The target is the bacterial sulfurtransferase TusA: MSIDYTLDLRGESCPYPVIYTLETLRDMKKGELLQVIVDCPAAFRNVPEEVVKHGYTLAQEPVKKGQELFFYIIA

The starting binder is a nanobody: EVQLVESGGGLVQPGGSLTLSCAASGFSISNNVMAWYRQAPGKKRELVAGITSSRVTLYMDSVKGRFTISRDNAKNSVYLQMNSLRAEDTAVYYCATNIYSGSGSMINESRYNLWGQGTLVTVSS

Numbering runs sequentially along each chain, not by an antibody scheme. Every structure and binding effect described here is computed, not measured.

The site spans a target strand (Y5 to D8), its flanking loops and a helix bearing Y20, T24 and D27. Binder T57 and Y59 in the CDR2 loop, with framework D61, form backbone-to-backbone hydrogen bonds to target D8, T6 and D4, respectively. CDR2 also reaches target Y20, while CDR3 lies around target D27.

## Variant 1: R55H

R55H, in CDR2, is predicted to leave binding about the same. Neither arginine nor histidine makes a lasting contact with the target here, so the starting design stays.

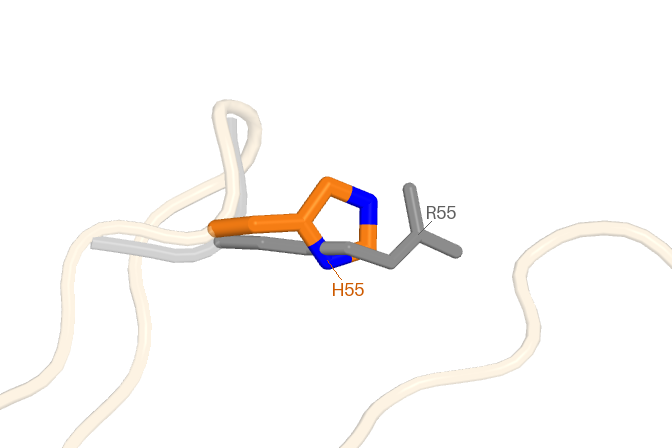
R55H, with no target residue near enough to draw; close-ups show old side chains in gray, new ones in orange and target residues in blue. Each close-up shows one of several predicted models, with close polar atoms joined by dashes; the text goes by what most predictions agree on, which may be fewer bonds.

## Variant 2: G104N

With G104N in CDR3, predicted binding is essentially unchanged. Glycine grazes target E23, whereas asparagine rests against target Y20. Binder R111 gains a salt bridge to target D27 as binder S105 stops packing there, so the changes may offset each other. The mutation is dropped.

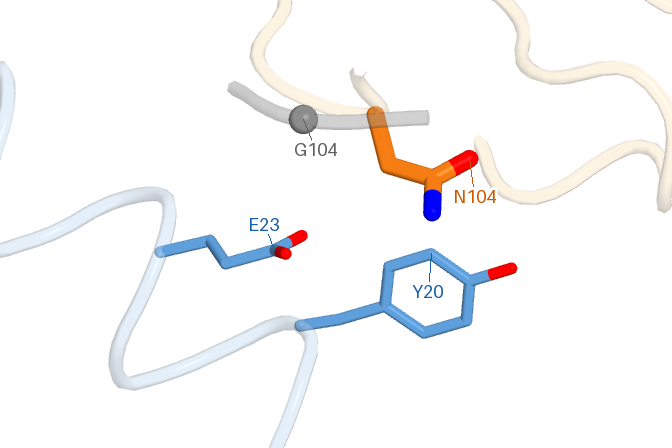
G104N beside target Y20 and E23.

## Variant 3: N108L

N108L, also in CDR3, is predicted to boost binding. Both side chains lie against target D27, and binder S105 now also meets target E23. Leucine may suit the spot because, unlike asparagine, it has no polar group that must shed water to pack. This becomes the best design so far.

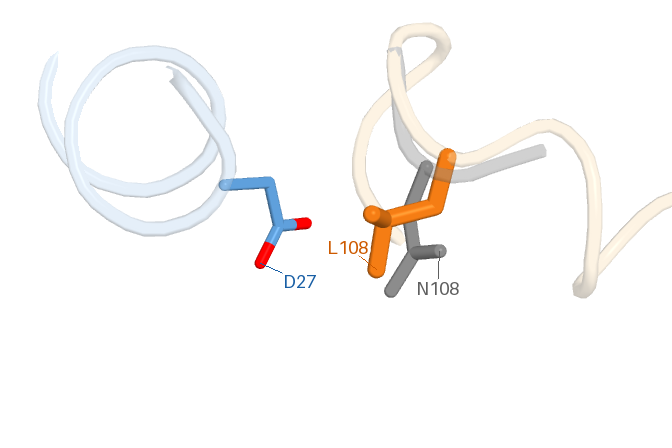
N108L beside target D27.

## Variant 4: S105G

Adding S105G gives what is expected to be a stronger binder. Serine packs against target E23 and D27 and hydrogen-bonds to the latter, while glycine only brushes them and target R26. Binder I107 loses contact with target T24, but binder R111 gains a salt bridge to D27. Removing the side chain may let CDR3 settle better against the helix. S105G is carried forward with N108L.

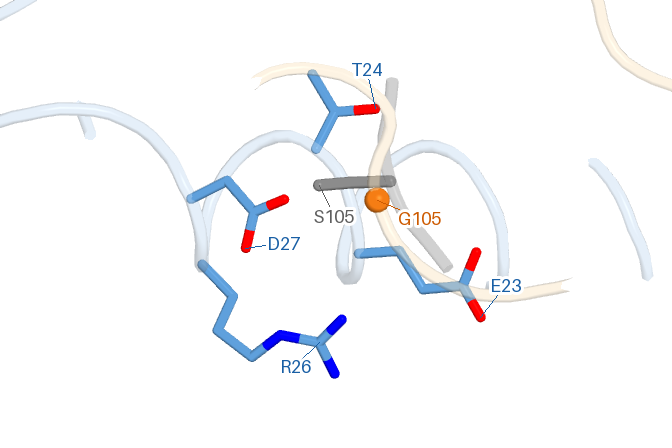
S105G with target E23, T24, R26 and D27.

## Variant 5: S54G

The CDR2 mutation S54G makes little difference to predicted binding. Serine's hydrogen bond to target Y20 disappears, and glycine forms nothing lasting in its place. That bond seems dispensable, perhaps because water can replace it. The design keeps serine.

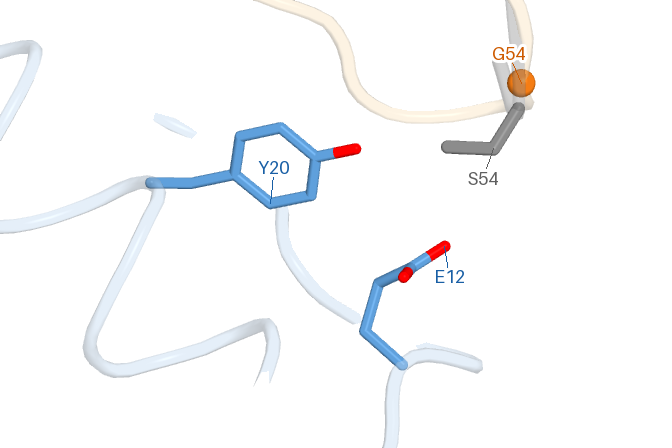
S54G near target E12 and Y20.

## Variant 6: G105H

G105H is predicted to diminish binding sharply. Where glycine skims the helix, histidine presses on target E23 and hydrogen-bonds to target D27, much as serine did. Glycine outperforms both, suggesting that room or backbone freedom matters more here than these contacts. It stays.

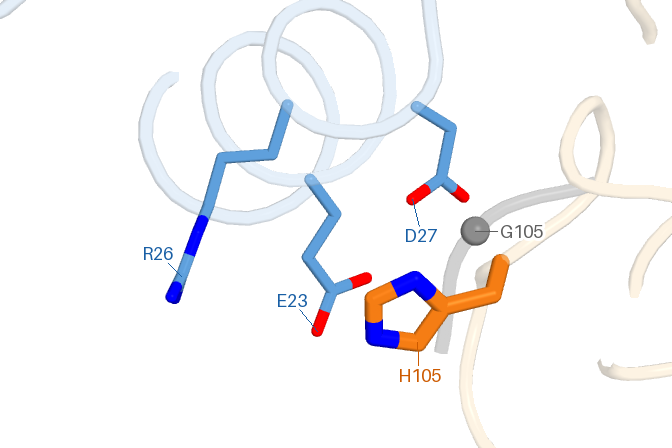
G105H with target E23, R26 and D27.

## Variant 7: L58D

The L58D variant is expected to be a far weaker binder. This CDR2 leucine sits against target L7, and with aspartate the nanobody cannot be placed reliably. The new contacts are therefore unknown, but burying a charge against a hydrophobic side chain is a likely cost. Leucine is retained.

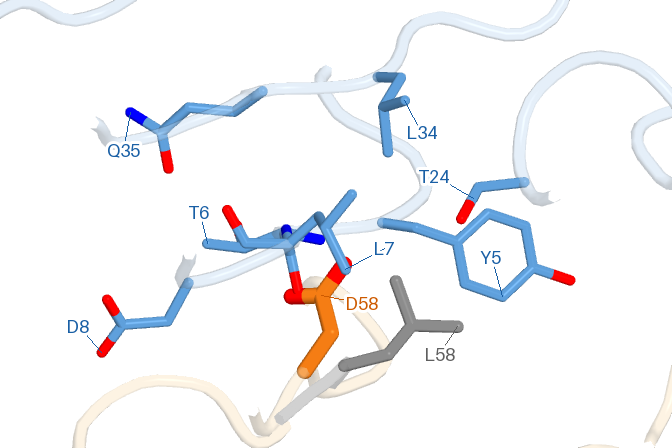
L58D laid onto the earlier design's pose, with target Y5 to D8, T24, L34 and Q35.

## Variant 8: G104S, M106F, L108P

Together, the CDR3 mutations G104S, M106F and L108P are predicted to diminish binding greatly. Beforehand, binder G104 grazes target E23 and R26, binder M106 grazes target L7 and D27, and binder L108 rests on D27. Afterward, no dependable arrangement emerges. Added bulk or proline's rigidity could distort the loop, but this variant cannot separate the causes. None is kept.

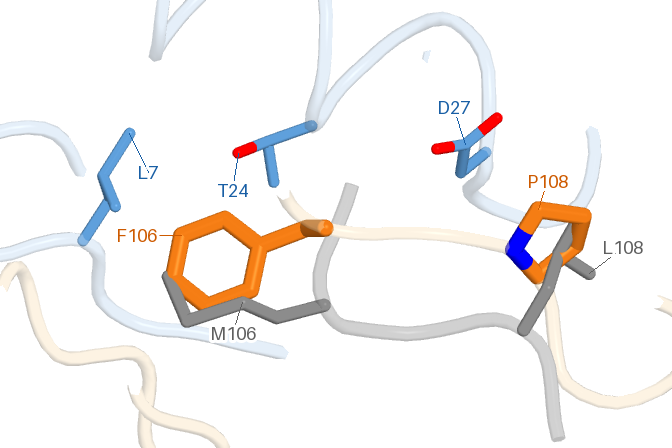
M106F and L108P with target L7, T24 and D27.

## Variant 9: G104R

A weaker binder is expected from G104R. Glycine hardly reaches the helix, whereas arginine lies along target Y20 and E23 and forms a salt bridge with E23. Binder I107 also regains target T24. These added contacts do not explain the decline, and glycine remains.

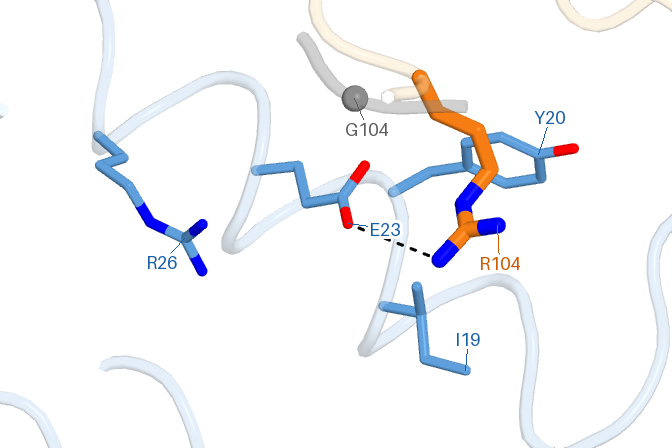
G104R with target I19, Y20, E23 and R26.

## Variant 10: T52K, R55H, S110E

Combining T52K and R55H in CDR2 with S110E in CDR3 is predicted to boost binding. Lysine keeps threonine's packing against target Y20 and adds a salt bridge to target E23, a natural fit for a long chain with a positive tip. Histidine, unlike arginine, engages the target loop, touching G11 and hydrogen-bonding to E12 and the R10 backbone. Binder position 110 has no lasting contact either way.

The backbones of binder M106, I107 and L108 also gain hydrogen bonds to target D27. No single mutation can take the credit, and R55H alone was neutral in the starting design. All three join the best design so far.

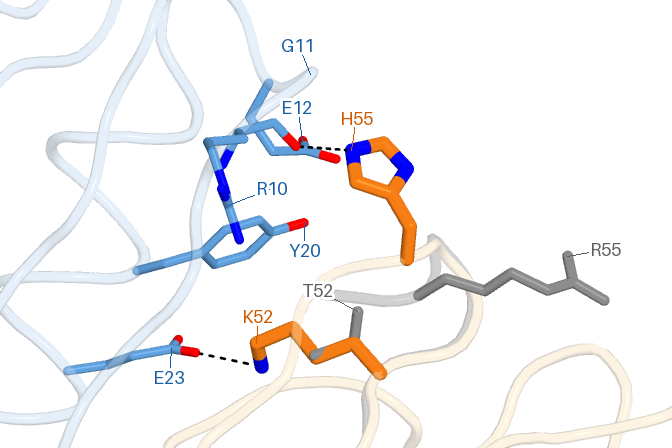
T52K and R55H with target R10, G11, E12, Y20 and E23.

## Variant 11: K52L, S54D, V56H

With K52L, S54D and V56H in CDR2, the nanobody is expected to be a much weaker binder. Leucine still meets target Y20 but cannot form the salt bridge to target E23. Aspartate packs against and hydrogen-bonds to Y20, where serine only grazed target E12. Histidine keeps valine's contacts with target L9 and Y20, trades E12 for target S13 and bonds to the target D8 backbone.

Binder M106 and I107 lose their backbone bonds to target D27, and framework L47 leaves target Y5. The losses may outweigh the new polar contacts. The set is discarded.

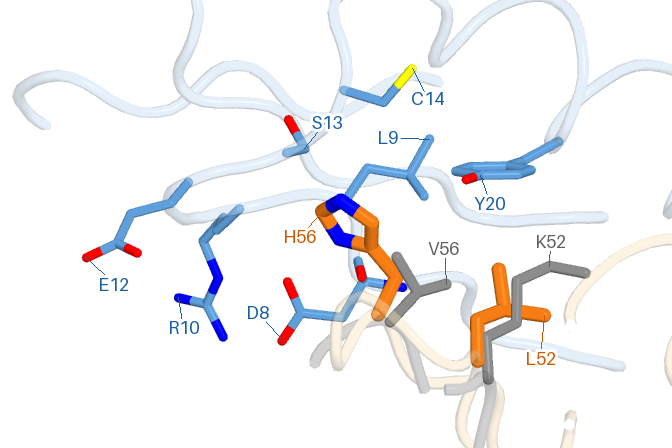
V56H and K52L with target residues including D8, L9, E12, S13 and Y20.

## Variant 12: Y59D, G105H, L108R

Y59D in CDR2, with G105H and L108R in CDR3, is predicted to diminish binding severely. Aspartate preserves the backbone bond to target T6, histidine presses on target E23, and arginine forms a salt bridge with target D27 and bonds to its backbone. However, the binder backbone at 106 to 108 no longer bonds to D27, and binder L47 loses target Y5. G105H was damaging alone and is a plausible contributor. None is carried forward.

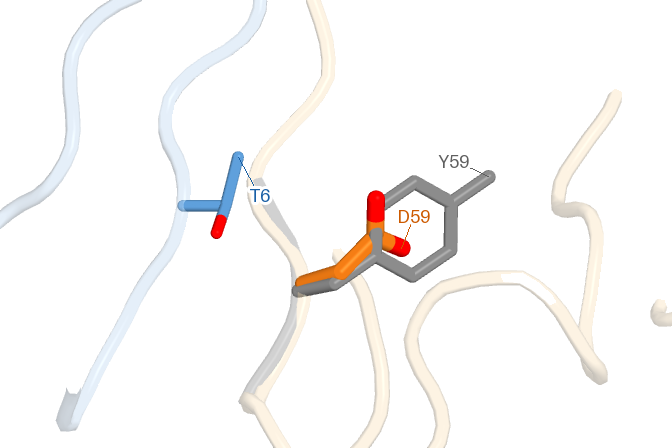
Y59D beside target T6.

## Variant 13: L108P

On its own, L108P yields what is expected to be a far weaker binder. Proline still lies against target D27, but it lacks the backbone NH through which leucine donates a hydrogen bond. Binder M106 and I107 also lose their bonds to D27, suggesting that the disturbance spreads along CDR3. At target Y5, binder L58 replaces L47. The mutation is rejected.

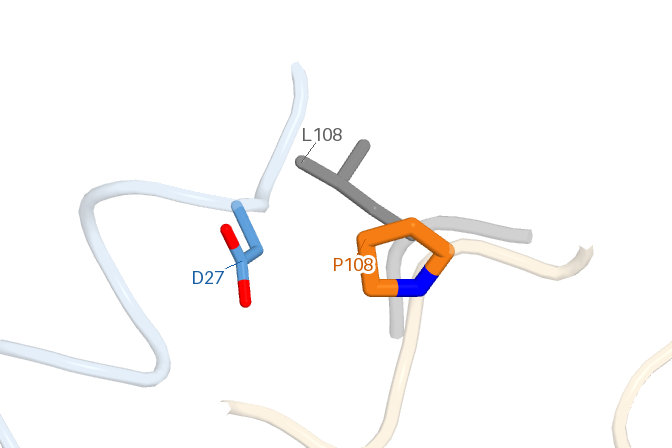
L108P beside target D27.

## Variant 14: K52T, I99L, G104T

The combination of K52T, I99L and G104T is predicted to diminish binding steeply. Binder T52 loses the salt bridge to target E23 and scarcely reaches target Y20. In CDR3, T104 packs against Y20 and hydrogen-bonds to E23, which glycine only brushed, while position 99 makes no lasting contact before or after.

Binder M106 and I107 again lose their bonds to target D27. The new contacts, including binder S54 bonding to Y20, apparently do not compensate. The best design so far is unchanged.

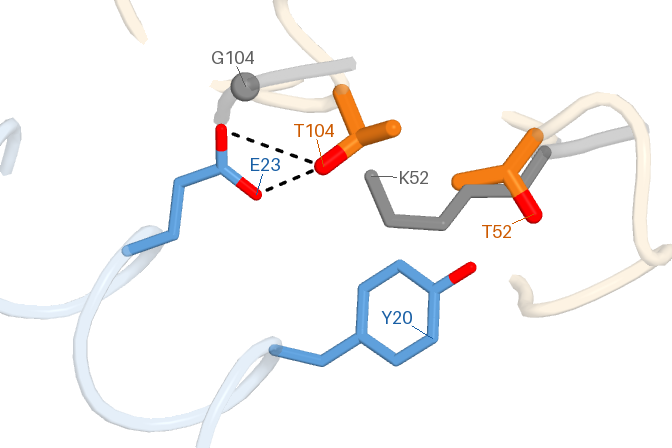
G104T and K52T with target Y20 and E23.

## Variant 15: V56K, Y59N, M106K

A much weaker binder is expected when V56K, Y59N and M106K come together. Beforehand, binder V56 nestles among target L9, E12 and Y20, while binder Y59 and M106 bond through their backbones to target T6 and D27. The variant has no trustworthy placement. Lysine may fit poorly in valine's partly hydrophobic niche, though its effect is not isolated. All three are dropped.

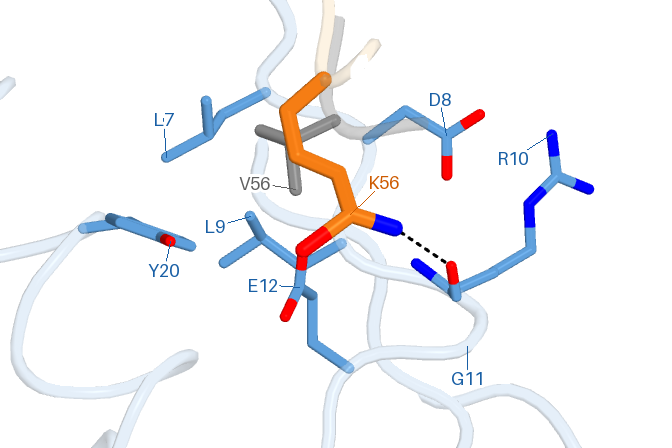
V56K with target L7 to E12 and Y20.

## Variant 16: I107N

I107N, in CDR3, is predicted to diminish binding by a large margin. Isoleucine packs against target Y5, D27 and M28. Asparagine keeps Y5 and D27 and bonds to the target T24 backbone, but loses M28. The backbone bonds from binder 106 to 108 to D27 vanish, as does packing by binder R111. A hydrophobic anchor here probably holds the loop in place, and isoleucine stays.

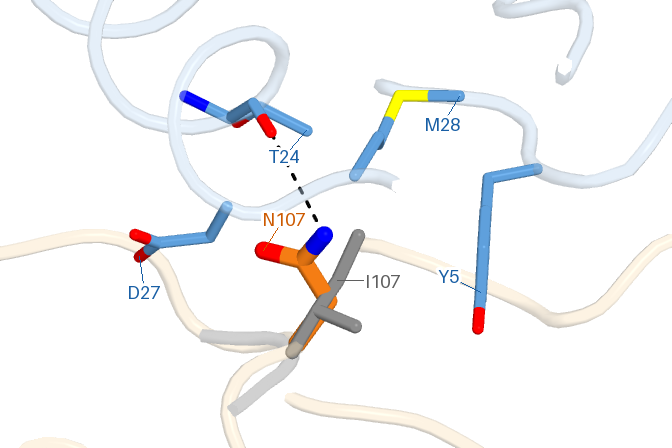
I107N with target Y5, T24, D27 and M28.

## What the predictions favor

The best design overall is variant 10, carrying T52K, R55H, S105G, N108L and S110E. It is expected to be a far stronger binder than the start, and its interface is modelled with confidence.

Its sequence is: EVQLVESGGGLVQPGGSLTLSCAASGFSISNNVMAWYRQAPGKKRELVAGIKSSHVTLYMDSVKGRFTISRDNAKNSVYLQMNSLRAEDTAVYYCATNIYSGSGGMILEERYNLWGQGTLVTVSS

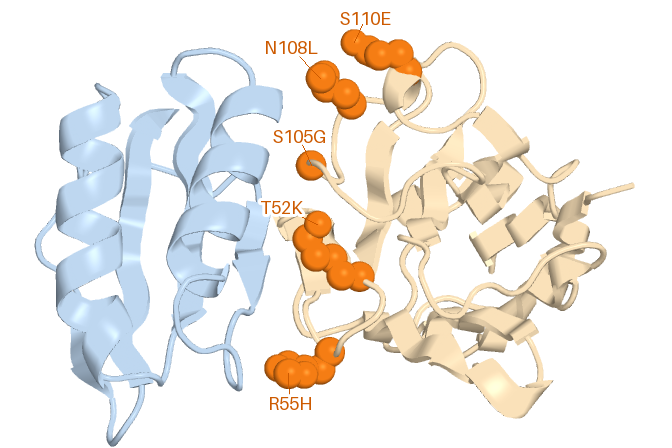
The final complex, with the target in pale blue, the binder in pale orange and side chains that differ from the start as orange spheres.

Along the target strand, the predictions favor backbone pairing through binder 57, 59 and 61. They also favor hydrophobic side chains at binder 58, against target L7, at binder 107, against target Y5 and M28, and probably at binder 56.

At the helix, they favor a CDR3 that offers target D27 the backbone of residues 106 to 108 and the positive charge of R111, with glycine at 105 and leucine at 108. Binder K52, facing target Y20 and E23, and binder H55, facing the target's R10 to E12 loop, are supported only as part of a combination.

In the binder, the predictions argue against aspartate at 58, arginine at 104, bulk at 105, asparagine at 107 and proline at 108. Extra side-chain contacts often bring no predicted gain, so preserving hydrophobic packing and the backbone bonds to target D27 appears to be the safer priority.